Designing a nanobody against a CHRD domain-containing protein

The target is a CHRD domain-containing protein from Comamonadaceae, possibly just one domain of it: MLNRSTFLRTCMAAAVVAVAATGCGQMRPSEKIDIYEATLSGAQEVPANASKGRGAAEVMFNHNTSKLTWKITYSDVTSPTMGHIHGPAPMGKNAGVVIPFANVITQPIQGEAVLTSAQAADLMAGLWYVNIHSTQFPGGEVRGQLQRRQ

The starting binder is a nanobody (VHH): EVQLVESGGGLVQPGGSLRLSCAASGRTFNIPYMAWYRQAPGKGRELVAGIVENGNADYADSVKGRFTISRDNAKNTLYLQMNSLRPEDTAVYYCVAWVYVPRPGRPGYYDEYDYWGQGTLVTVSS

In silico complex, binder last:
Amino acid sequence: MLNRSTFLRTCMAAAVVAVAATGCGQMRPSEKIDIYEATLSGAQEVPANASKGRGAAEVMFNHNTSKLTWKITYSDVTSPTMGHIHGPAPMGKNAGVVIPFANVITQPIQGEAVLTSAQAADLMAGLWYVNIHSTQFPGGEVRGQLQRRQ
Amino acid sequence: EVQLVESGGGLVQPGGSLRLSCAASGRTFNIPYMAWYRQAPGKGRELVAGIVENGNADYADSVKGRFTISRDNAKNTLYLQMNSLRPEDTAVYYCVAWVYVPRPGRPGYYDEYDYWGQGTLVTVSS
Repeated sequence: MLNRSTFLRTCMAAAVVAVAATGCGQMRPSEKIDIYEATLSGAQEVPANASKGRGAAEVMFNHNTSKLTWKITYSDVTSPTMGHIHGPAPMGKNAGVVIPFANVITQPIQGEAVLTSAQAADLMAGLWYVNIHSTQFPGGEVRGQLQRRQ
Repeated sequence: EVQLVESGGGLVQPGGSLRLSCAASGRTFNIPYMAWYRQAPGKGRELVAGIVENGNADYADSVKGRFTISRDNAKNTLYLQMNSLRPEDTAVYYCVAWVYVPRPGRPGYYDEYDYWGQGTLVTVSS
């Protein structure tokens, strides 16, 4: 079980939550946060492509507040246009948009949203994926399925 | 449904200029990306320039420095300023918009669609 630094006193400035500094000693017994990760590649796109682009996504879901936060980075995607969390679909199938990213040029791509119960269920079932679109690959250049970190 | 109407095409001499416009109408809730594509006779469609909602733009190498894409988000209108036109720029120019549409029966999910205009002809000839 990962002990997370508590941010209970700080407001929802979840943007700084990526600093999981530490805190040893005190548990936060009331908060349950799951972490989902993806590595992004063109081989995972549908249809697959030979892009040299790569990316990484870290998505945190707080079960107490239903709040989702994300941090996505990428390299070797030359002209990114849009980026999304998509679902529901397993690997190898396409789905519509759940979360559009506001700005895919400034990295890391960060944001937050409050999920519905249906959205949270789809995320927990492994049915969400992250991708980045580009001018060369308008249907998507790099993609990765969000999987729960144990 | 989104409808796109291009205008501003015509006949122009090499070295001349044209300004294309594309007005988006209908259910235009959120248009994160718009682009100009062109298709010369006997060829496939190719990207000319694209622009995201925050104004960041990208261009095909063949038009960099000569063409400028812009958009007016309040009017959902896309523009292409074309300078120093060459005979190889002769094509039908299409406006394209990518749109998020709420998925019926699934709150918080969207379908993503690309809508295309009918095109406007640009002819560069002496």

Numbering runs sequentially along each chain, without an antibody scheme. All structures and outcomes here are computed, with effects on binding inferred from predicted complexes rather than measured.

The site centers on target strands carrying Thr81, Met82, His84, Val97, Val98 and Pro100. Around them lie the target's loop residues Ser79, Pro80, Pro88, Ile105 and Thr135, and its helical Gln119 and Asp122. The nanobody uses all three binding loops, CDR1, CDR2 and CDR3. Each design is compared with the best so far, the incumbent.

Problem: What happens with Tyr33→Leu in CDR1 and Tyr100→Leu in CDR3?

Solution: The design ranks lower and is dropped. Binder Tyr33 rests against target Thr81 and Met82, while binder Tyr100 covers target His84, Val97 and Pro100 and hydrogen-bonds to the histidine. Leucine lacks both ring and hydroxyl, but the variant cannot be placed reliably, and neither mutation can be singled out.

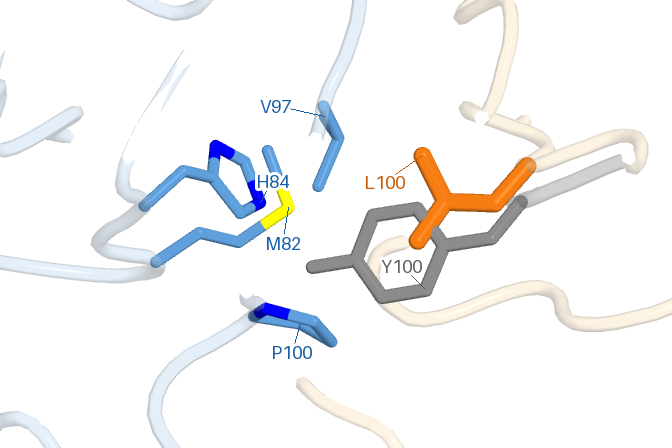
Tyr100→Leu, with the old side chain gray, the new one orange, and target Met82, His84, Val97 and Pro100 blue. Only one of the repeated predictions is pictured each time, with dashes for its possible hydrogen bonds; some don't hold up in repeat predictions, and the text doesn't count them.

Problem: How does Tyr100→Arg fare alone?

Solution: It is predicted to diminish binding greatly, so tyrosine stays. No dependable binding arrangement emerges. A flexible, charged chain probably substitutes poorly for a ring lying against target His84 and the nonpolar Val97 and Pro100.

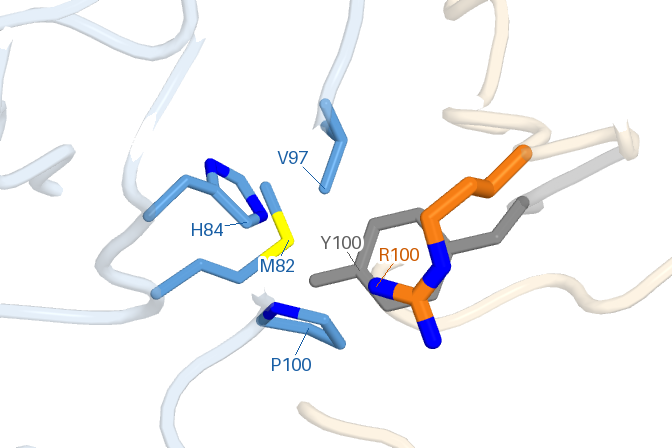
Tyr100→Arg beside target Met82, His84, Val97 and Pro100.

Problem: What about Asn56→Gln in CDR2 with Tyr110→Trp in CDR3?

Solution: The pair is predicted to be neutral and is not kept. Glutamine reaches target Ile105, which asparagine only grazes. Tryptophan retains tyrosine's packing and backbone-to-backbone hydrogen bond with target Val97.

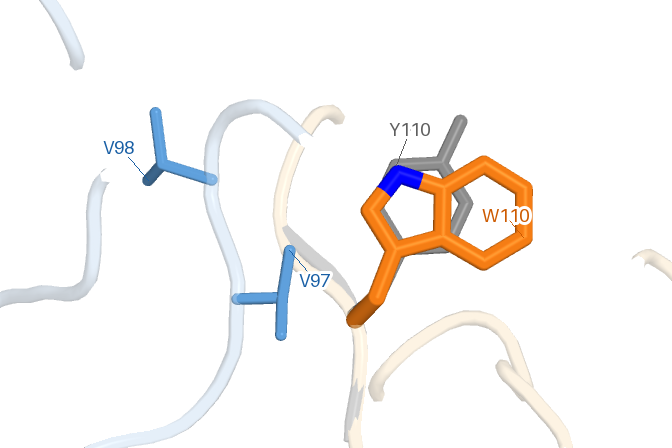
Tyr110→Trp beside target Val97 and Val98.

Problem: What does Tyr110→Leu do?

Solution: It ranks about the same, and the incumbent stands. Leucine keeps both interactions with target Val97 and also meets target Pro100. A backbone hydrogen bond needs no aromatic ring, which may explain the tolerance.

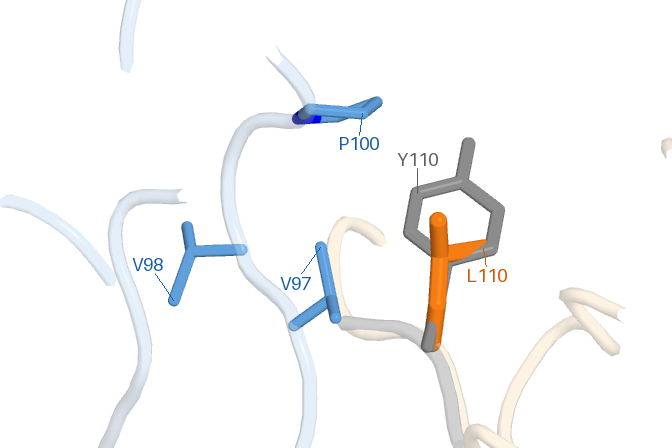
Tyr110→Leu beside target Val97, Val98 and Pro100.

Problem: How do Pro107→Ser and Tyr109→Asn, both in CDR3, affect the design?

Solution: By the model, it is far less likely to bind, and it is dropped. Binder Pro107 only brushes the target, but Tyr109 nestles among target Gly87, Pro88, Val98 and Gln119 and hydrogen-bonds to target Asp122 and Trp128. Asparagine is probably too short to do all this, though the variant's placement is uncertain and losing proline's rigidity could also matter.

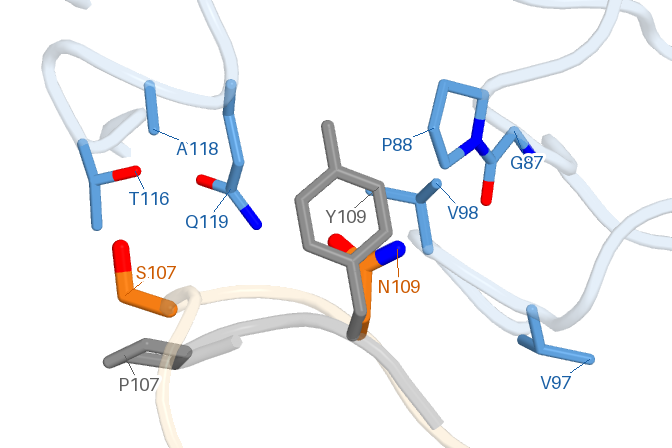
Tyr109→Asn and Pro107→Ser laid onto the earlier pose, near target Gly87, Pro88, Val98 and Gln119.

Problem: What follows from Tyr33→Phe, Asp58→Asn in CDR2, and Trp98→Phe and Tyr110→Trp in CDR3?

Solution: A weaker binder is expected, so none is kept. Binder Phe33 holds target Met82 but loses Thr81. Binder Asn58 gives up aspartate's hydrogen bonds to target Ser79 and Thr135, touching Ile105 instead. Binder positions 98 and 110 keep their contacts, so the losses at 33 and 58 are the likelier causes.

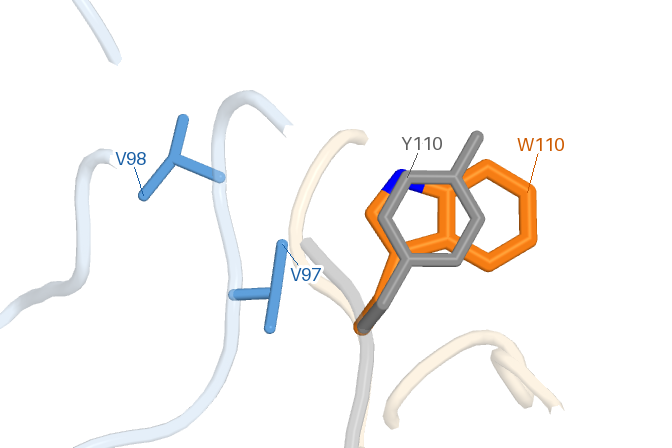
Tyr110→Trp beside target Val97 and Val98.

Problem: Where do Arg103→Tyr and Glu112→Leu, both in CDR3, leave the design?

Solution: It ranks higher and becomes the incumbent. Binder Glu112 lies against target Val97, whereas Leu112 meets target Met82, a suitable nonpolar partner. Binder Tyr103 makes no lasting contact, and the salt bridge from binder Arg106 to target Asp122 disappears. This comparison alone cannot divide the credit.

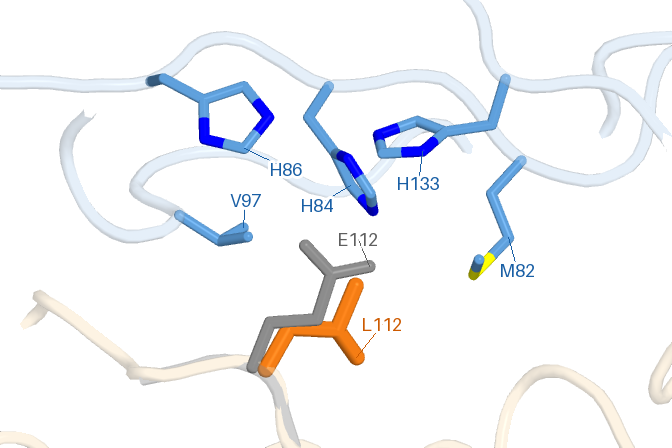
Glu112→Leu among target Met82, His84, His86, Val97 and His133.

Problem: What comes of Tyr33→Leu with Gly108→Tyr in CDR3?

Solution: The pair is predicted to be strongly deleterious and is discarded. The incumbent has Tyr33 on target Thr81 and Met82, and Gly108 forms a backbone hydrogen bond to target Gln119. Removing the ring or crowding the glycine position could hurt, but there is no trustworthy complex to inspect.

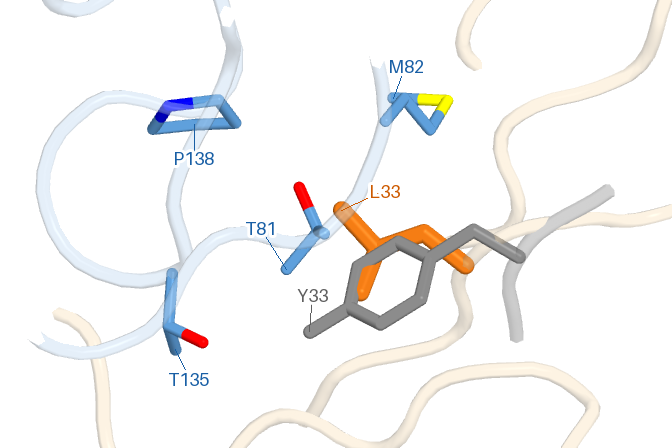
Tyr33→Leu near target Thr81, Met82, Thr135 and Pro138.

Problem: How does the combination of Asn56→Glu, Asp58→Ile, Pro107→Tyr and Tyr110→Trp compare?

Solution: It ranks lower, leaving the incumbent in place. Binder Glu56, Tyr107 and Trp110 lie against target Ile105, Thr116 and Val97, respectively. Binder Ile58 touches target Ser79 and Thr135 but cannot make aspartate's hydrogen bonds to them, a loss that may outweigh the added packing.

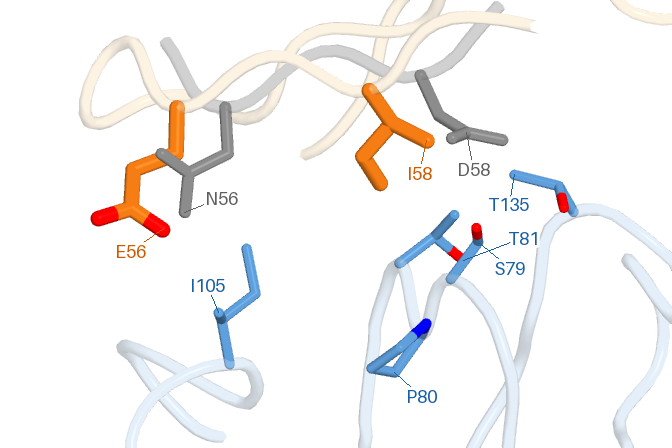
Asp58→Ile and Asn56→Glu near target Ser79, Pro80, Ile105 and Thr135.

Problem: What is the effect of Tyr33→Asn, Asn54→Asp, Tyr100→Asn and Gly108→Arg, spread over all three loops?

Solution: The design is expected to be a much weaker binder and is dropped. It finds no convincing fit. Small polar groups replace two rings that cover the target's strands, a plausible cause. Yet charges also replace binder Asn54, which skims target Asn103, and binder Gly108, which bonds to target Gln119.

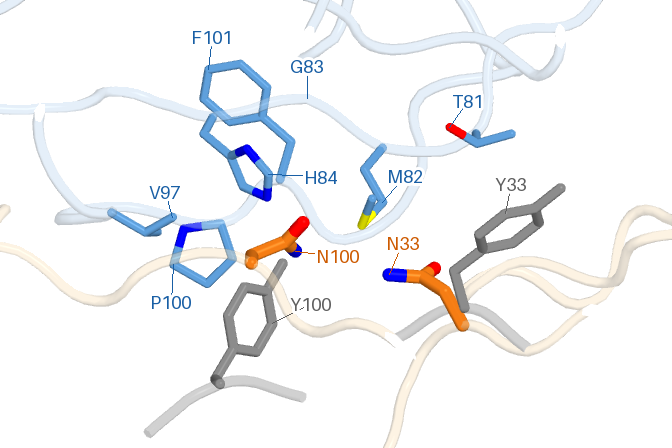
Tyr100→Asn and Tyr33→Asn laid onto the earlier pose, near target Thr81, Met82, His84 and Val97.

Problem: What does the reversion Tyr103→Arg do?

Solution: It is predicted to boost binding and is carried forward. Unlike tyrosine, arginine lightly touches target Gly87, Pro88, Ala95 and Gly96, and binder Arg106 regains its salt bridge to target Asp122. The new incumbent differs from the start only by Glu112→Leu, which isolates that mutation as a predicted gain.

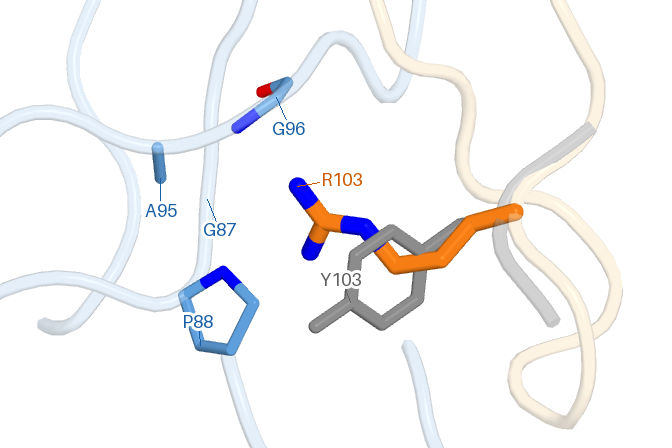
Tyr103→Arg near target Gly87, Pro88, Ala95 and Gly96.

Problem: What about Asn30→Gly in CDR1, Asp58→Tyr in CDR2, and Tyr110→Leu and Asp114→Glu in CDR3?

Solution: The design ranks far higher, and all four mutations enter the incumbent. Binder Asp58, by now bonded only to target Ser79, gives way to a ring that spreads over target Ser79, Pro80 and Thr135 and hydrogen-bonds to the Pro80 backbone. Binder Leu110 keeps the backbone bond to target Val97 and adds packing there, while binder Asn56 settles against target Ile105. Binder positions 30 and 114 have no persistent contact before or after.

Tyr58 is the likeliest contributor, since it combines packing with a hydrogen bond, as neither asparagine nor isoleucine does here. No design isolates it, however.

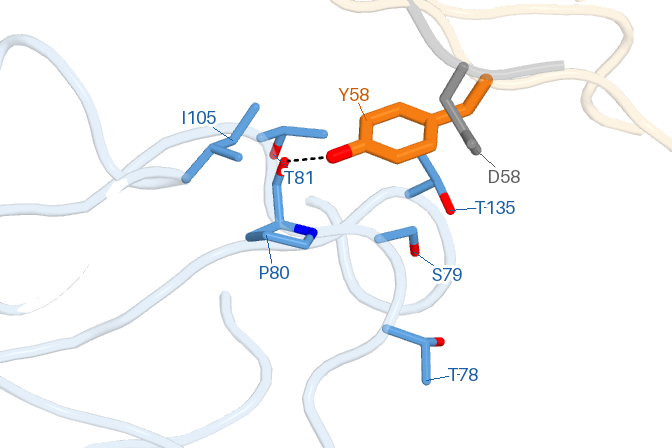
Asp58→Tyr near target Ser79, Pro80, Ile105 and Thr135.

Problem: How does Pro102→Trp in CDR3 fare?

Solution: The ranking hardly moves, and proline stays. Neither residue holds a contact with the target, so the larger side chain appears to add nothing to the interface.

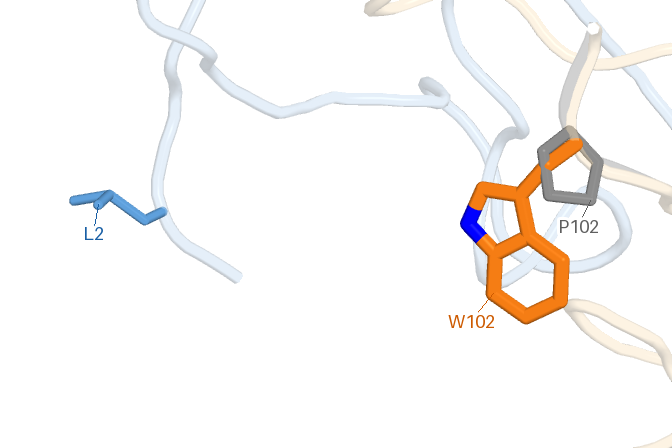
Pro102→Trp, shown with target Leu2.

Problem: What happens with Arg106→Met in CDR3?

Solution: The mutation is predicted to be neutral and is not adopted. Methionine still lies against target Pro88 but loses the salt bridge to target Asp122. That bridge seems dispensable here, a caution against crediting it for the earlier gain from Tyr103→Arg.

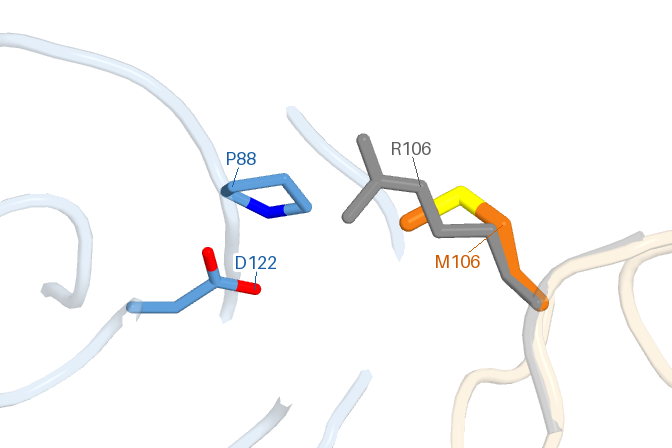
Arg106→Met beside target Pro88 and Asp122.

Problem: What does Tyr33→Asp do alone?

Solution: It makes the design less likely to bind, by the model, and is rejected. Aspartate loses the ring's contacts with target Thr81 and Met82, and the nanobody shifts. Binder Pro32, Leu47 and Val52 leave target Met82, Thr135 and Thr81, respectively. Binder framework residue Tyr37 now touches target Thr81 and Thr135 and hydrogen-bonds to the Pro80 backbone, apparently without compensating. Tyr33 thus seems to help seat its neighbors.

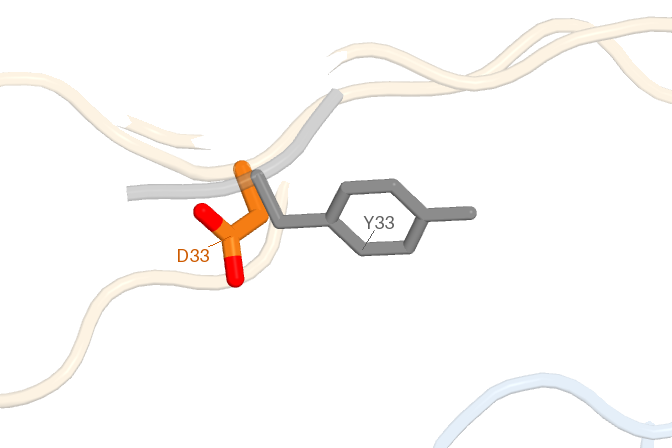
Tyr33→Asp, with the old binder laid onto the new pose and no target residue close enough to draw.

The best design carries Asn30→Gly, Asp58→Tyr, Tyr110→Leu, Glu112→Leu and Asp114→Glu. It ranks far higher than the start and has a confidently predicted interface. Its sequence is: EVQLVESGGGLVQPGGSLRLSCAASGRTFGIPYMAWYRQAPGKGRELVAGIVENGNAYYADSVKGRFTISRDNAKNTLYLQMNSLRPEDTAVYYCVAWVYVPRPGRPGYLDLYEYWGQGTLVTVSS

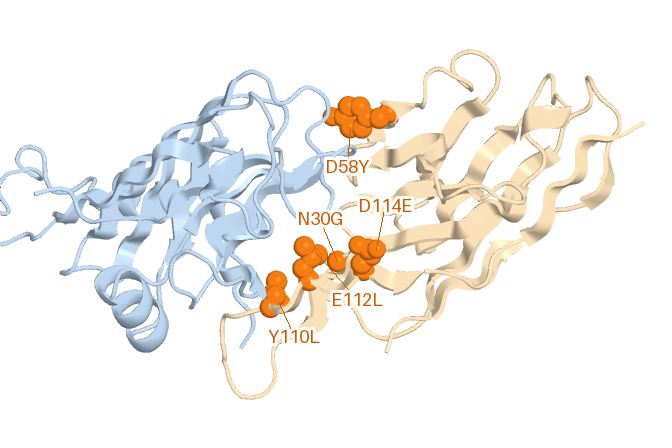
The final complex, with the target pale blue, the binder pale orange and side chains that differ from the start as orange spheres.

For this target, the predictions favor an interface built on tyrosines. Binder Tyr33 covers target Thr81 and Met82, binder Tyr58 spans target Ser79, Pro80 and Thr135, binder Tyr100 engages target His84, and binder Tyr109 reaches target Asp122 and Trp128. Single mutations support 33 and 100, while the case for 58 and 109 rests on combinations.

They also favor nonpolar side chains around target Met82, supplied by binder Pro32, Trp98 and Leu112. At binder position 103 they prefer arginine to tyrosine, and in the final complex it hydrogen-bonds to the backbone of target Gly87. Binder position 110 keeps its backbone bond to target Val97 with tyrosine, tryptophan or leucine, and position 106 accepts methionine. The predictions argue against small or charged replacements for the interface tyrosines and, less certainly, against bulky residues in place of binder Gly108.